The target was a phospholipase domain-containing protein from Pseudomonas aeruginosa.

Target sequence: PAVRIDYEPLFGNLRVQLINRGRHPVKLTVKDNVYRQGERRTVNVPPGQRREVRYSLRSSGNWYDFSVSAQGADSFLRRFSGRMEDGRSGFSDPGMGLGTLTF

Starting antibody Fv, with heavy (HC) and light (LC) chains each numbered sequentially: VH: EVKLDETGGGLVQPGRPMKLSCVASGFDFSEHIMNWVRQSPEKGLEWVAQIQPEKSGAETYYSDSVKGRFTISRDDSKSSVYLQMNNLRAEDMGIYYCTSVYYTDEYWGQGTLVTVSA VL: DVVMTQTPLSLPVSLGDQASISCRSSQSLLNPGGISFLHWYLQKPGQSPKLLIYKVSNRVSGVPDRFSGSGSGTDFTLKISRVEAEDLGVYFCSQAQHNPMTFGGGTKLEIK

Predicted structure:
């Protein structure tokens, strides 16, 4: 599976896109590490499909820190942290995602 | 080159339905959050409804004044967004804009007029 | 809902004048990171609104630097250092800090 992040800078929301390019359904858990008191969201993603988890960043001042893990899978774990700015910076995507990190 | 073209407005009696359409061109519609915003002399600008991209689950949100009466939908293959308005009231009168948002790119159409008159 | 109050309602100017438009929110738009989702739009006669400034002070690409935004908490200001004919129209502030997003009533910038 792949994870991408996107940002709504006018609304202050982070969109976490969970992409299953495999042939089997996956159950992914998105866990907040710092800013949302350990909130967990579990999502079933059918083969070849994507699902989204949206977080407001308004209370954290655009800071985020979360991890994505797969239930029952070997140690797929990916952690995403940073502060979202106004979008289209030149920073590389920290994984398979299309998220942008700026200053 | 960016264009949002709203259609479907007109005169409608209270309690009757109306459907608005908005066709987009000149940008990647599938990446954009779509909204309907209305403007009237009495209430000014009011946000009405929002819909997320289909690839992000097409989640919808509504203002309290229209919940249960209005339905926003989209067809990303046709670069179109729609607003089904049921049980129209006088307070729904105004110019309806579709808006398109991606990062800091925000586009507004020219609007379509909805007149509610007995 | 957050009420956005703009003053003045109408602002007559001569070309070349400085203009100042005030926007006040009924609730604080300050968050822990010091970011306020307070935006400014310009609606020129016969046109739809267009985003001018986002998050208090950030100009959209193509917006001249004679436009500047400032403010914090509940009090925000848009300034135009030298009004040009293309700047005439109705200015709206909006907030997206609290759901639902809401708009001010508008300030009409017009020639004396």
């Amino acid at each position: 599976p792949a994870v991408r992040i996107d940002y709504e800078p006018l609304f202050g929301n982070l969109r976490v896109q969970l992409i299953n390019r495999g042939r089997h359904p996956v159950k992914l858990t998105v866990k907040d590490n710092v800013y949302r008191q350990g909130e967990r969201r579990t999502v079933n993603v059918p083969p070849g499909q994507r699902r989204e988890v949206r977080y407001s960043l308004r209370s954290s001042g655009n800071w985020y820190d979360f991890s994505v893990s797969a239930q029952g899978a070997d140690s797929f774990l990916r952690r995403f942290s940073g502060r979202m700015e106004d979008g289209r910076s030149g920073f590389s995507d920290p994984g398979m995602g299309l998220g942008t990190l700026t200053f | 080159e960016v264009k949002l073209d709203e259609t479907g407005g007109g005169l409608v009696q209270p309690g009757r339905p109306m459907k608005l359409s908005c066709v987009a061109s000149g940008f990647d519609f599938s990446e954009h959050i779509m909204n309907w915003v209305r403007q009237s002399p009495e209430k000014g600008l009011e946000w009405v409804a929002q819909i997320q991209p289909e690839k992000s689950g097409a989640e919808t949100y509504y203002s309290d004044s229209v919940k249960g009466r209005f339905t926003i939908s989209r067809d990303d293959s046709k670069s179109s967004v729609y607003l089904q308005m049921n049980n129209l009231r006088a307070e729904d009168m105004g110019i309806y804009y579709c808006t398109s948002v991606y990062y800091t790119d925000e586009y507004w159409g020219q609007g379509t007029l909805v007149t509610v008159s007995a | 809902d957050v009420v956005m109050t703009q003053t003045p309602l109408s602002l007559p100017v001569s070309l070349g004048d400085q203009a100042s438009i005030s926007c006040r929110s009924s609730q604080s738009l300050l968050n822990p990171g010091g970011i306020s989702f307070l935006h400014w739009y310009l609606q020129k006669p016969g046109q739809s609104p267009k985003l001018l400034i986002y998050k208090v002070s950030n100009r959209v690409s193509g917006v001249p630097d004679r436009f500047s935004g400032s403010g914090s908490g509940t009090d925000f200001t848009l300034k135009i250092s030298r009004v040009e004919a293309e700047d005439l129209g109705v200015y709206f502030c909006s907030q997206a800090q609290h759901n639902p997003m809401t708009f001010g009533g508008g300030t009409k910038l017009e020639i004396k």

All structures and effects on binding came from computer prediction, with nothing measured in a lab.

The first candidate, HC Thr104Tyr with LC Phe37Asp, was predicted to impair binding severely. HC Thr104 had rested on target Pro9, and LC Phe37 on target Phe11, Gly12 and Arg58. No reliable pose emerged, but replacing a ring with a charge beside Phe11 was plausibly costly.

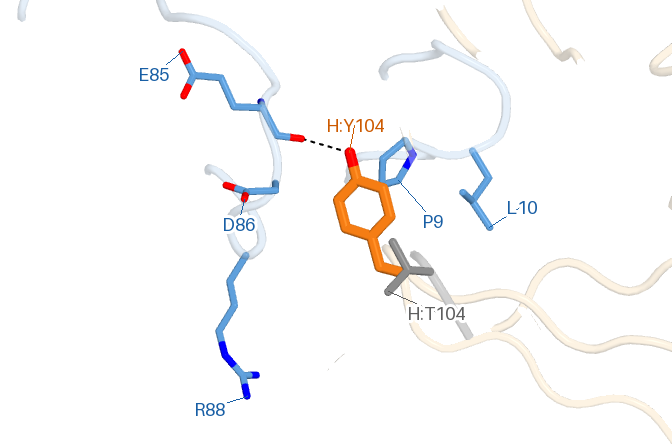
HC Thr104Tyr near target Pro9 and Leu10, with the old side chain gray, the new one orange and target residues blue. Each close-up shows one of several predicted models, with close polar atoms joined by dashes; only those that persist from model to model count as bonds in the text.

Combining HC Tyr103Phe with LC Phe37Tyr, Tyr54Asp and Gln97Arg gave a large predicted loss of binding. The pose was uncertain, though the chemistry suggested problems: HC Phe103 lacked a hydroxyl to hydrogen-bond with target Asp6, LC Asp54 replaced a ring lying against target Leu10, and LC Arg97 added positive charge near target Arg58.

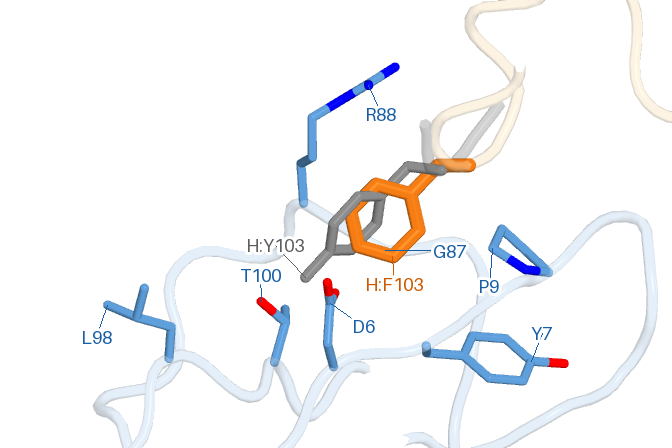
HC Tyr103Phe, overlaid on the baseline pose, near target Asp6 and Pro9.

HC Glu31Asn plus LC Gly33Tyr was predicted to impair binding. HC Glu31 had only grazed target Arg15, while the LC Gly33 backbone had hydrogen-bonded to target Arg83. Tyrosine may have crowded that CDR-L1 contact, but the complex could not be placed reliably.

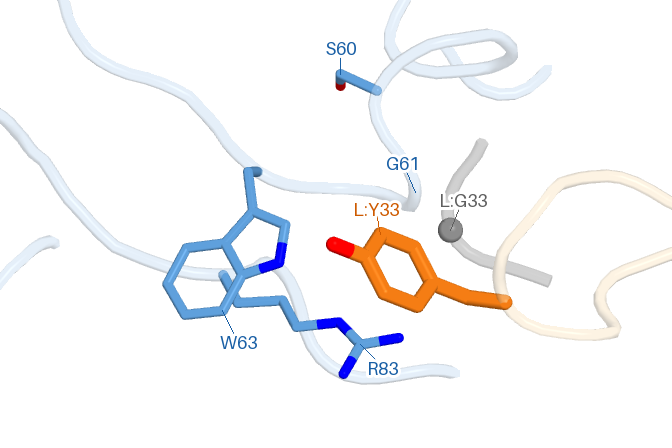
LC Gly33Tyr near target Trp63 and Arg83.

Predicted binding fell sharply with HC Val101Ser and Asp105Leu, both in CDR-H3. Valine had packed against target Phe11, and aspartate had formed a salt bridge with target Arg88. The pose was unresolved, but serine offered less nonpolar surface and leucine could not pair with a charge.

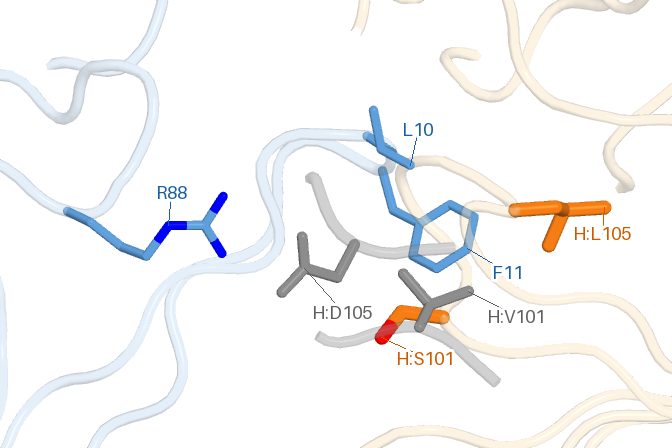
HC Val101Ser and Asp105Leu, overlaid on the baseline pose, near target Phe11 and Arg88.

The next candidate, HC Asp105Tyr with LC Ile35Thr, Phe37Pro and Lys55Asn, was predicted to impair binding greatly and gave no dependable pose. It removed the charges pairing HC Asp105 with target Arg88 and LC Lys55 with target Asp86. It also took the ring off target Phe11 and shrank the side chain against target Asn62, so blame could not be assigned.

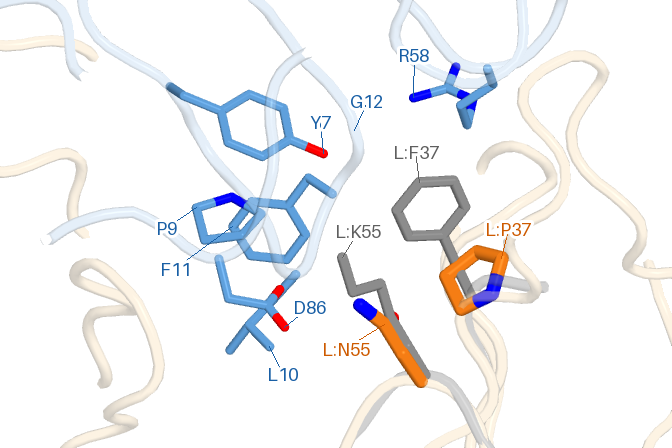
LC Phe37Pro and Lys55Asn, overlaid on the baseline pose, near target Phe11 and Asp86.

Together, HC Tyr102Glu and Thr104Trp weakened predicted binding. HC Tyr102 had sat loosely by target Asp6, which might repel glutamate, and tryptophan may have been too bulky beside target Pro9. Both explanations were tentative without a trustworthy pose.

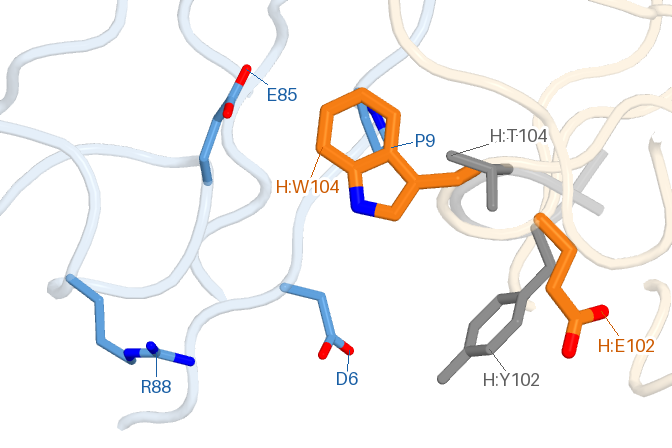
HC Thr104Trp and Tyr102Glu near target Asp6 and Pro9.

A steep drop in predicted binding followed HC Tyr103Gly with LC Pro32Arg, Phe37Tyr and Ala96Glu. The pose was again uncertain. Glycine removed a side chain that had reached target Asp6, Pro9, Gly87 and Arg88, while the new LC charges fell at sites bordering target Ser59 and the hydrophobic Leu10 and Phe11.

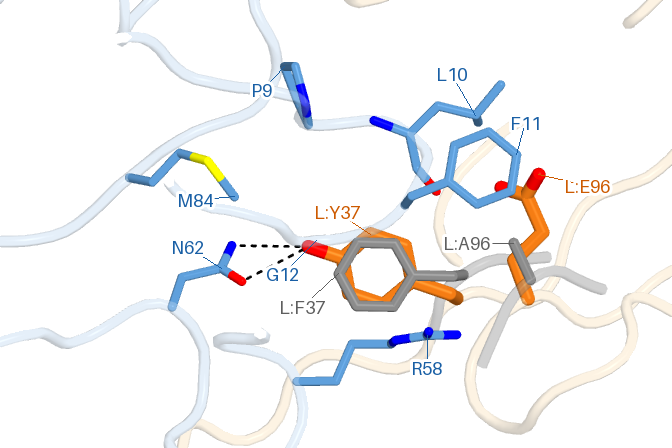
LC Phe37Tyr and Ala96Glu near target Leu10, Phe11 and Arg58.

HC Gln52Asp, Lys55Leu and Tyr103Arg with LC Ile35Val were predicted to improve binding greatly. In CDR-H2, HC Asp52 added a salt bridge to target Arg54. HC Leu55 removed a positive charge beside target Arg50, packed against that residue, and made a backbone-to-backbone hydrogen bond with target Glu52. HC Arg103 traded the tyrosine's broad packing for a salt bridge to target Asp6, while LC Val35 largely withdrew from target Asn62.

Better charge matching was the likely reason, although no mutation was isolated. All four entered the baseline.

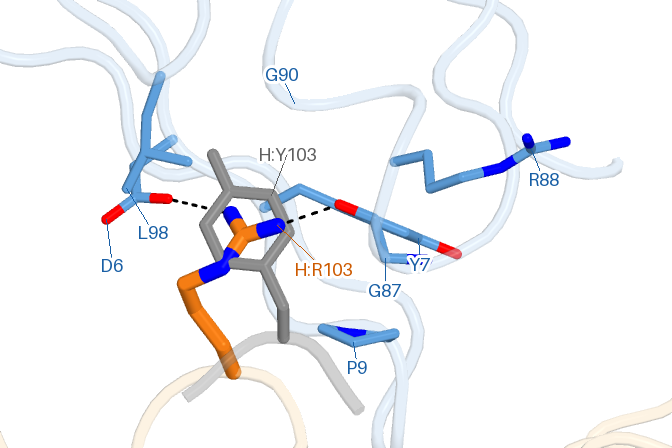
HC Tyr103Arg near target Asp6, Pro9 and Arg88.

Against this new baseline, HC Leu55Ile, Tyr102Arg and Arg103Thr with LC Gly33Glu strongly impaired predicted binding. HC Ile55 kept the leucine's contacts, and HC Arg102 took over the target Asp6 salt bridge as HC Thr103 settled against target Ser89. LC Glu33 touched target Gly61 and Trp63 but lost the backbone bond to Arg83, and HC Glu31 lost a salt bridge to target Arg15. Relocating the arginine apparently could not offset these changes.

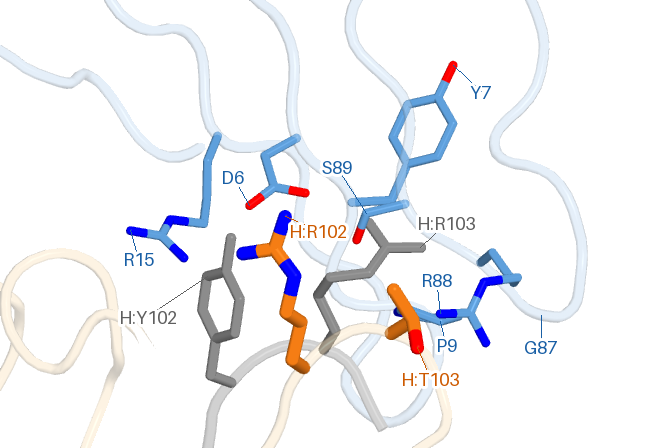
HC Arg103Thr and Tyr102Arg near target Asp6, Arg15 and Ser89.

HC Ile33Arg, Asp52Glu and Glu106Ser with LC Pro32Asn were predicted to impair binding badly. HC Arg33 paired with target Glu8, but gave up packing on Phe11 and brought like charge near Arg54. The longer HC Glu52 lost the bridge to that same arginine, and HC Ser106 scarcely reached target Leu10. These losses probably outweighed the gains, which included a hydrogen bond from LC Asn32 to the target Ser59 backbone.

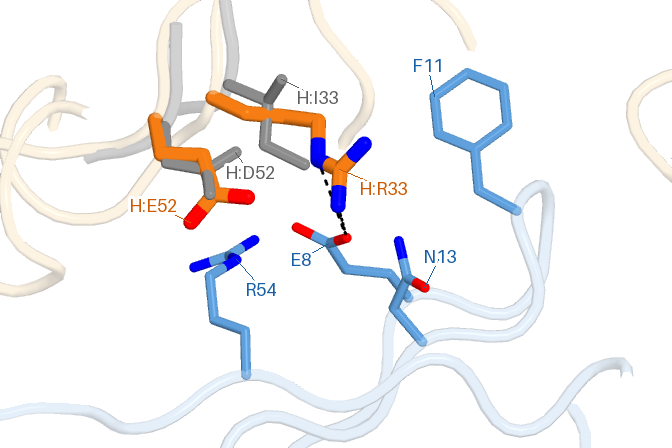
HC Ile33Arg and Asp52Glu near target Glu8, Phe11 and Arg54.

Pairing HC Ser30Glu with LC Ala96Val was predicted to improve binding. HC position 30 made no steady contact before or after. In CDR-L3, valine packed against target Phe11, which alanine had only brushed, and its backbone hydrogen-bonded to target Arg58. LC Met101 also regained contact with Phe11. A snugger hydrophobic fit seemed the likelier cause, and both mutations joined the baseline.

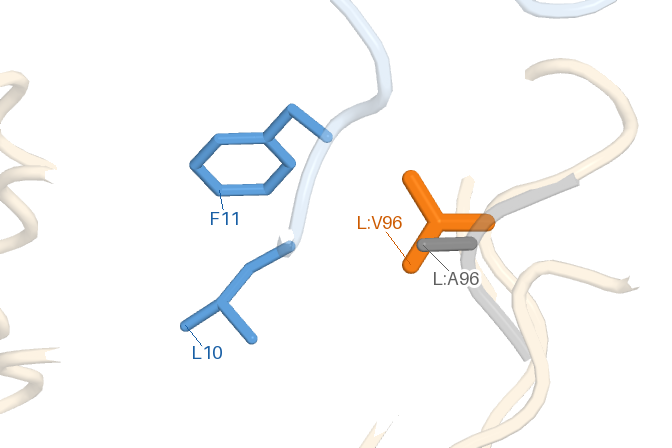
LC Ala96Val near target Leu10 and Phe11.

Two reversions, HC Arg103Tyr and LC Val96Ala, produced a large predicted loss of binding. Tyrosine recovered its packing but offered target Asp6 a hydrogen bond in place of a salt bridge. Alanine still touched target Phe11 but lost the bond to Arg58. The drop exceeded the preceding gain, suggesting that HC Arg103 mattered too.

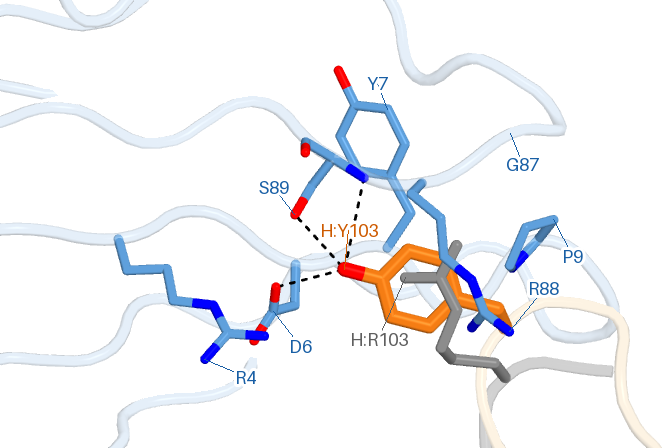
HC Arg103Tyr near target Asp6, Pro9 and Arg88.

HC Thr104Asp with LC Pro32Asn was predicted to impair binding severely. Aspartate hardly touched target Pro9, where threonine had packed, perhaps because a carboxylate suited that nonpolar loop poorly. Asparagine exchanged proline's packing on the helical target residues Ser59 and Ser60 for a hydrogen bond to the Ser59 backbone.

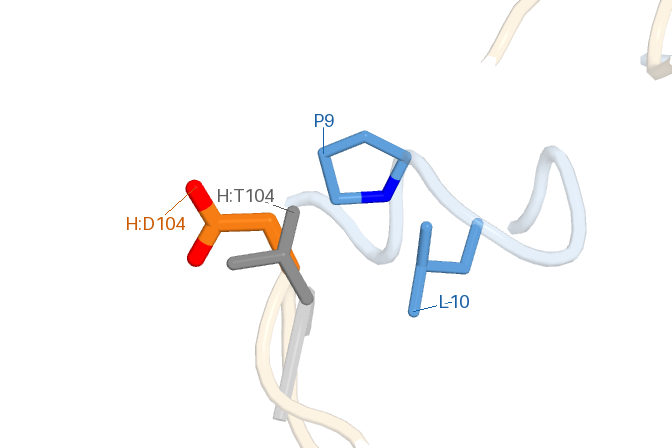
HC Thr104Asp near target Pro9 and Leu10.

With HC Ile33Leu and Thr104Asp, predicted binding declined. Leucine stayed on target Phe11 while shifting from Arg54 toward Glu8. Aspartate again loosened the contact with target Pro9, and neighboring HC Arg103 lost its bridge to target Asp6.

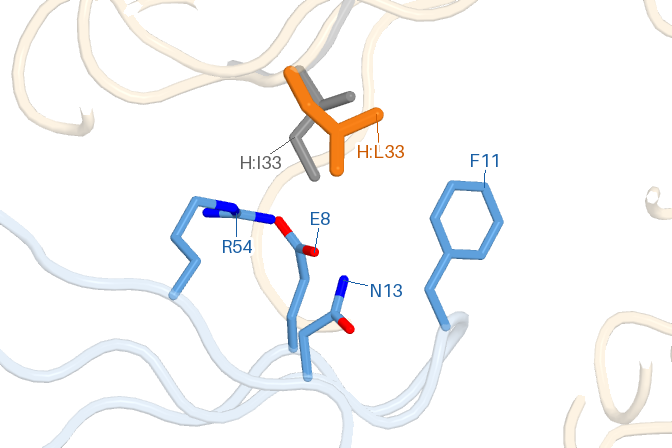
HC Ile33Leu near target Glu8, Phe11 and Arg54.

HC Thr104Asp alongside LC Phe37Tyr was also predicted to impair binding. Tyrosine kept the phenylalanine's contacts, reached target Leu10 and hydrogen-bonded to target Asn62. Aspartate once more failed to pack on target Pro9, making it the likelier culprit.

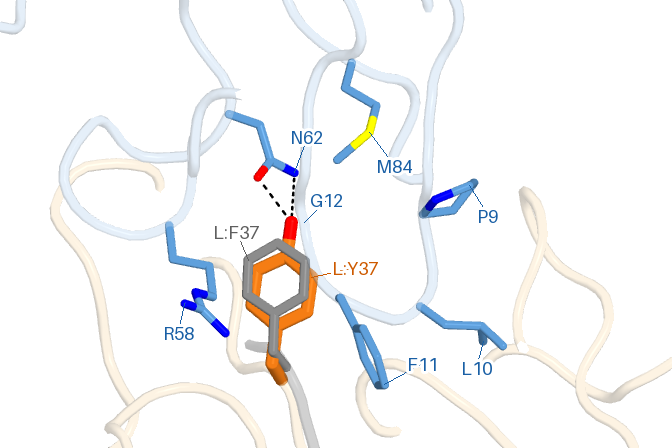
LC Phe37Tyr near target Leu10, Phe11 and Asn62.

HC Arg103Val with LC Phe37Ser, Val96Trp and Met101Leu greatly impaired predicted binding. The salt bridge to target Asp6 vanished, LC Ser37 made no lasting contact, and LC Leu101 left target Phe11. LC Trp96 covered target Leu10 and Phe11 but lost the bond to Arg58, so one large ring apparently could not compensate.

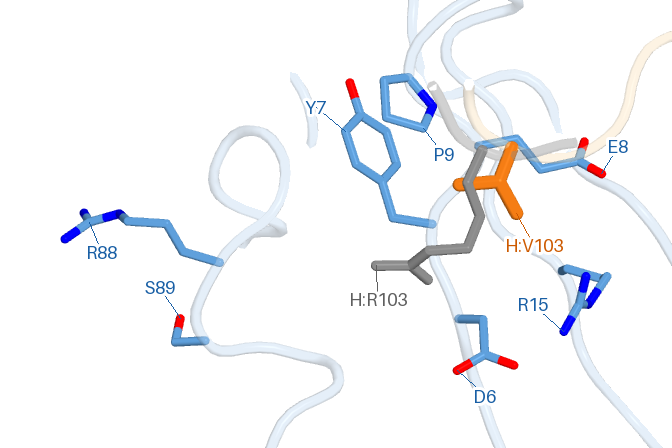
HC Arg103Val near target Asp6 and Pro9.

The candidate with HC Ile33Leu and LC Phe37Tyr left predicted binding essentially unchanged, and the baseline stood. Both residues preserved packing on target Phe11, and tyrosine again bonded to target Asn62. Since each had fared worse when paired with HC Thr104Asp, the aspartate probably caused those losses.

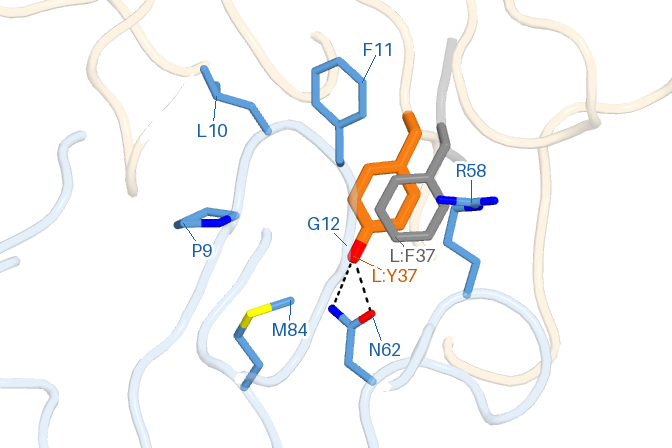
LC Phe37Tyr near target Phe11, Arg58 and Asn62.

HC Gln50Asp with Arg103Ile was predicted to impair binding substantially. Aspartate turned a marginal contact with target Arg54 into a salt bridge, but isoleucine lay against target Ser89 and abandoned Asp6. HC Glu31 also lost its bridge to target Arg15, and HC Ile33 its packing on target Phe11. Another acid at Arg54 seemed a poor exchange.

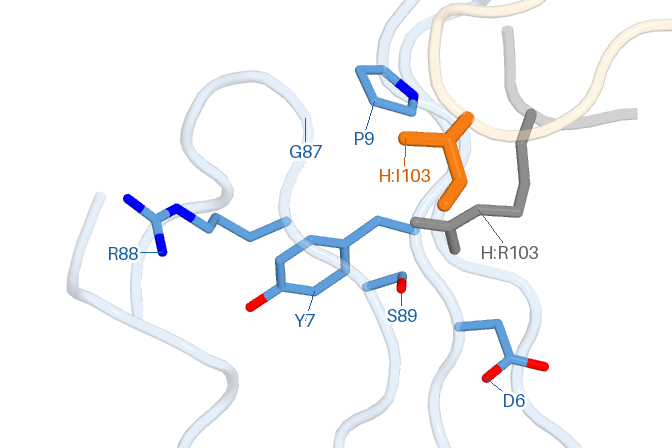
HC Arg103Ile near target Asp6 and Ser89.

The best design carried HC Ser30Glu, Gln52Asp, Lys55Leu and Tyr103Arg with LC Ile35Val and Ala96Val. It was predicted to bind far better than the start, with a moderately confident modelled interface.

Final sequence: VH: EVKLDETGGGLVQPGRPMKLSCVASGFDFEEHIMNWVRQSPEKGLEWVAQIDPELSGAETYYSDSVKGRFTISRDDSKSSVYLQMNNLRAEDMGIYYCTSVYRTDEYWGQGTLVTVSA VL: DVVMTQTPLSLPVSLGDQASISCRSSQSLLNPGGVSFLHWYLQKPGQSPKLLIYKVSNRVSGVPDRFSGSGSGTDFTLKISRVEAEDLGVYFCSQVQHNPMTFGGGTKLEIK

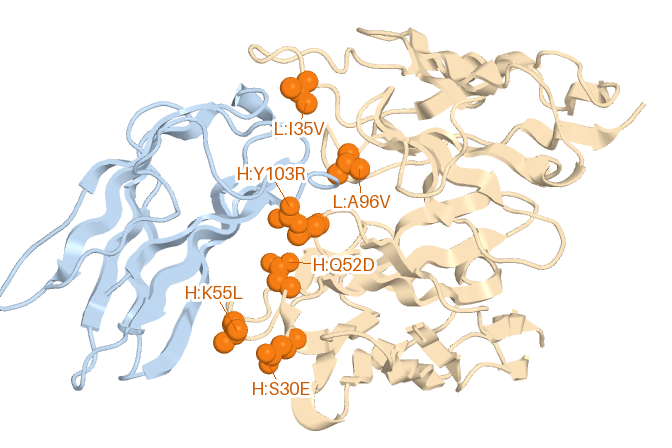
The whole final complex, with the target pale blue, the binder pale orange and side chains differing from the start as orange spheres.

Overall, the predictions favored nonpolar cover for the target's Pro9, Leu10 and Phe11 loop. That meant an aromatic ring at LC 37, aliphatic side chains at HC 33, HC 101 and LC 96, methionine at LC 101 and a compact threonine at HC 104. LC His39, Leu51 and Tyr54 lined target Leu10, while LC Pro32 and Gly33 fitted against target Ser59, Ser60 and Arg83.

Around that core, they favored matched charges: HC Arg103 for target Asp6, HC Asp52 for target Arg54, HC Glu31 for target Arg15 and Arg50, and a neutral HC Leu55 beside Arg50. Although mutations were always tested in groups, the patterns to avoid were charge or bulk at HC 104, loss of the LC 37 ring, replacement of HC Arg103, and positive charges facing the target's arginines.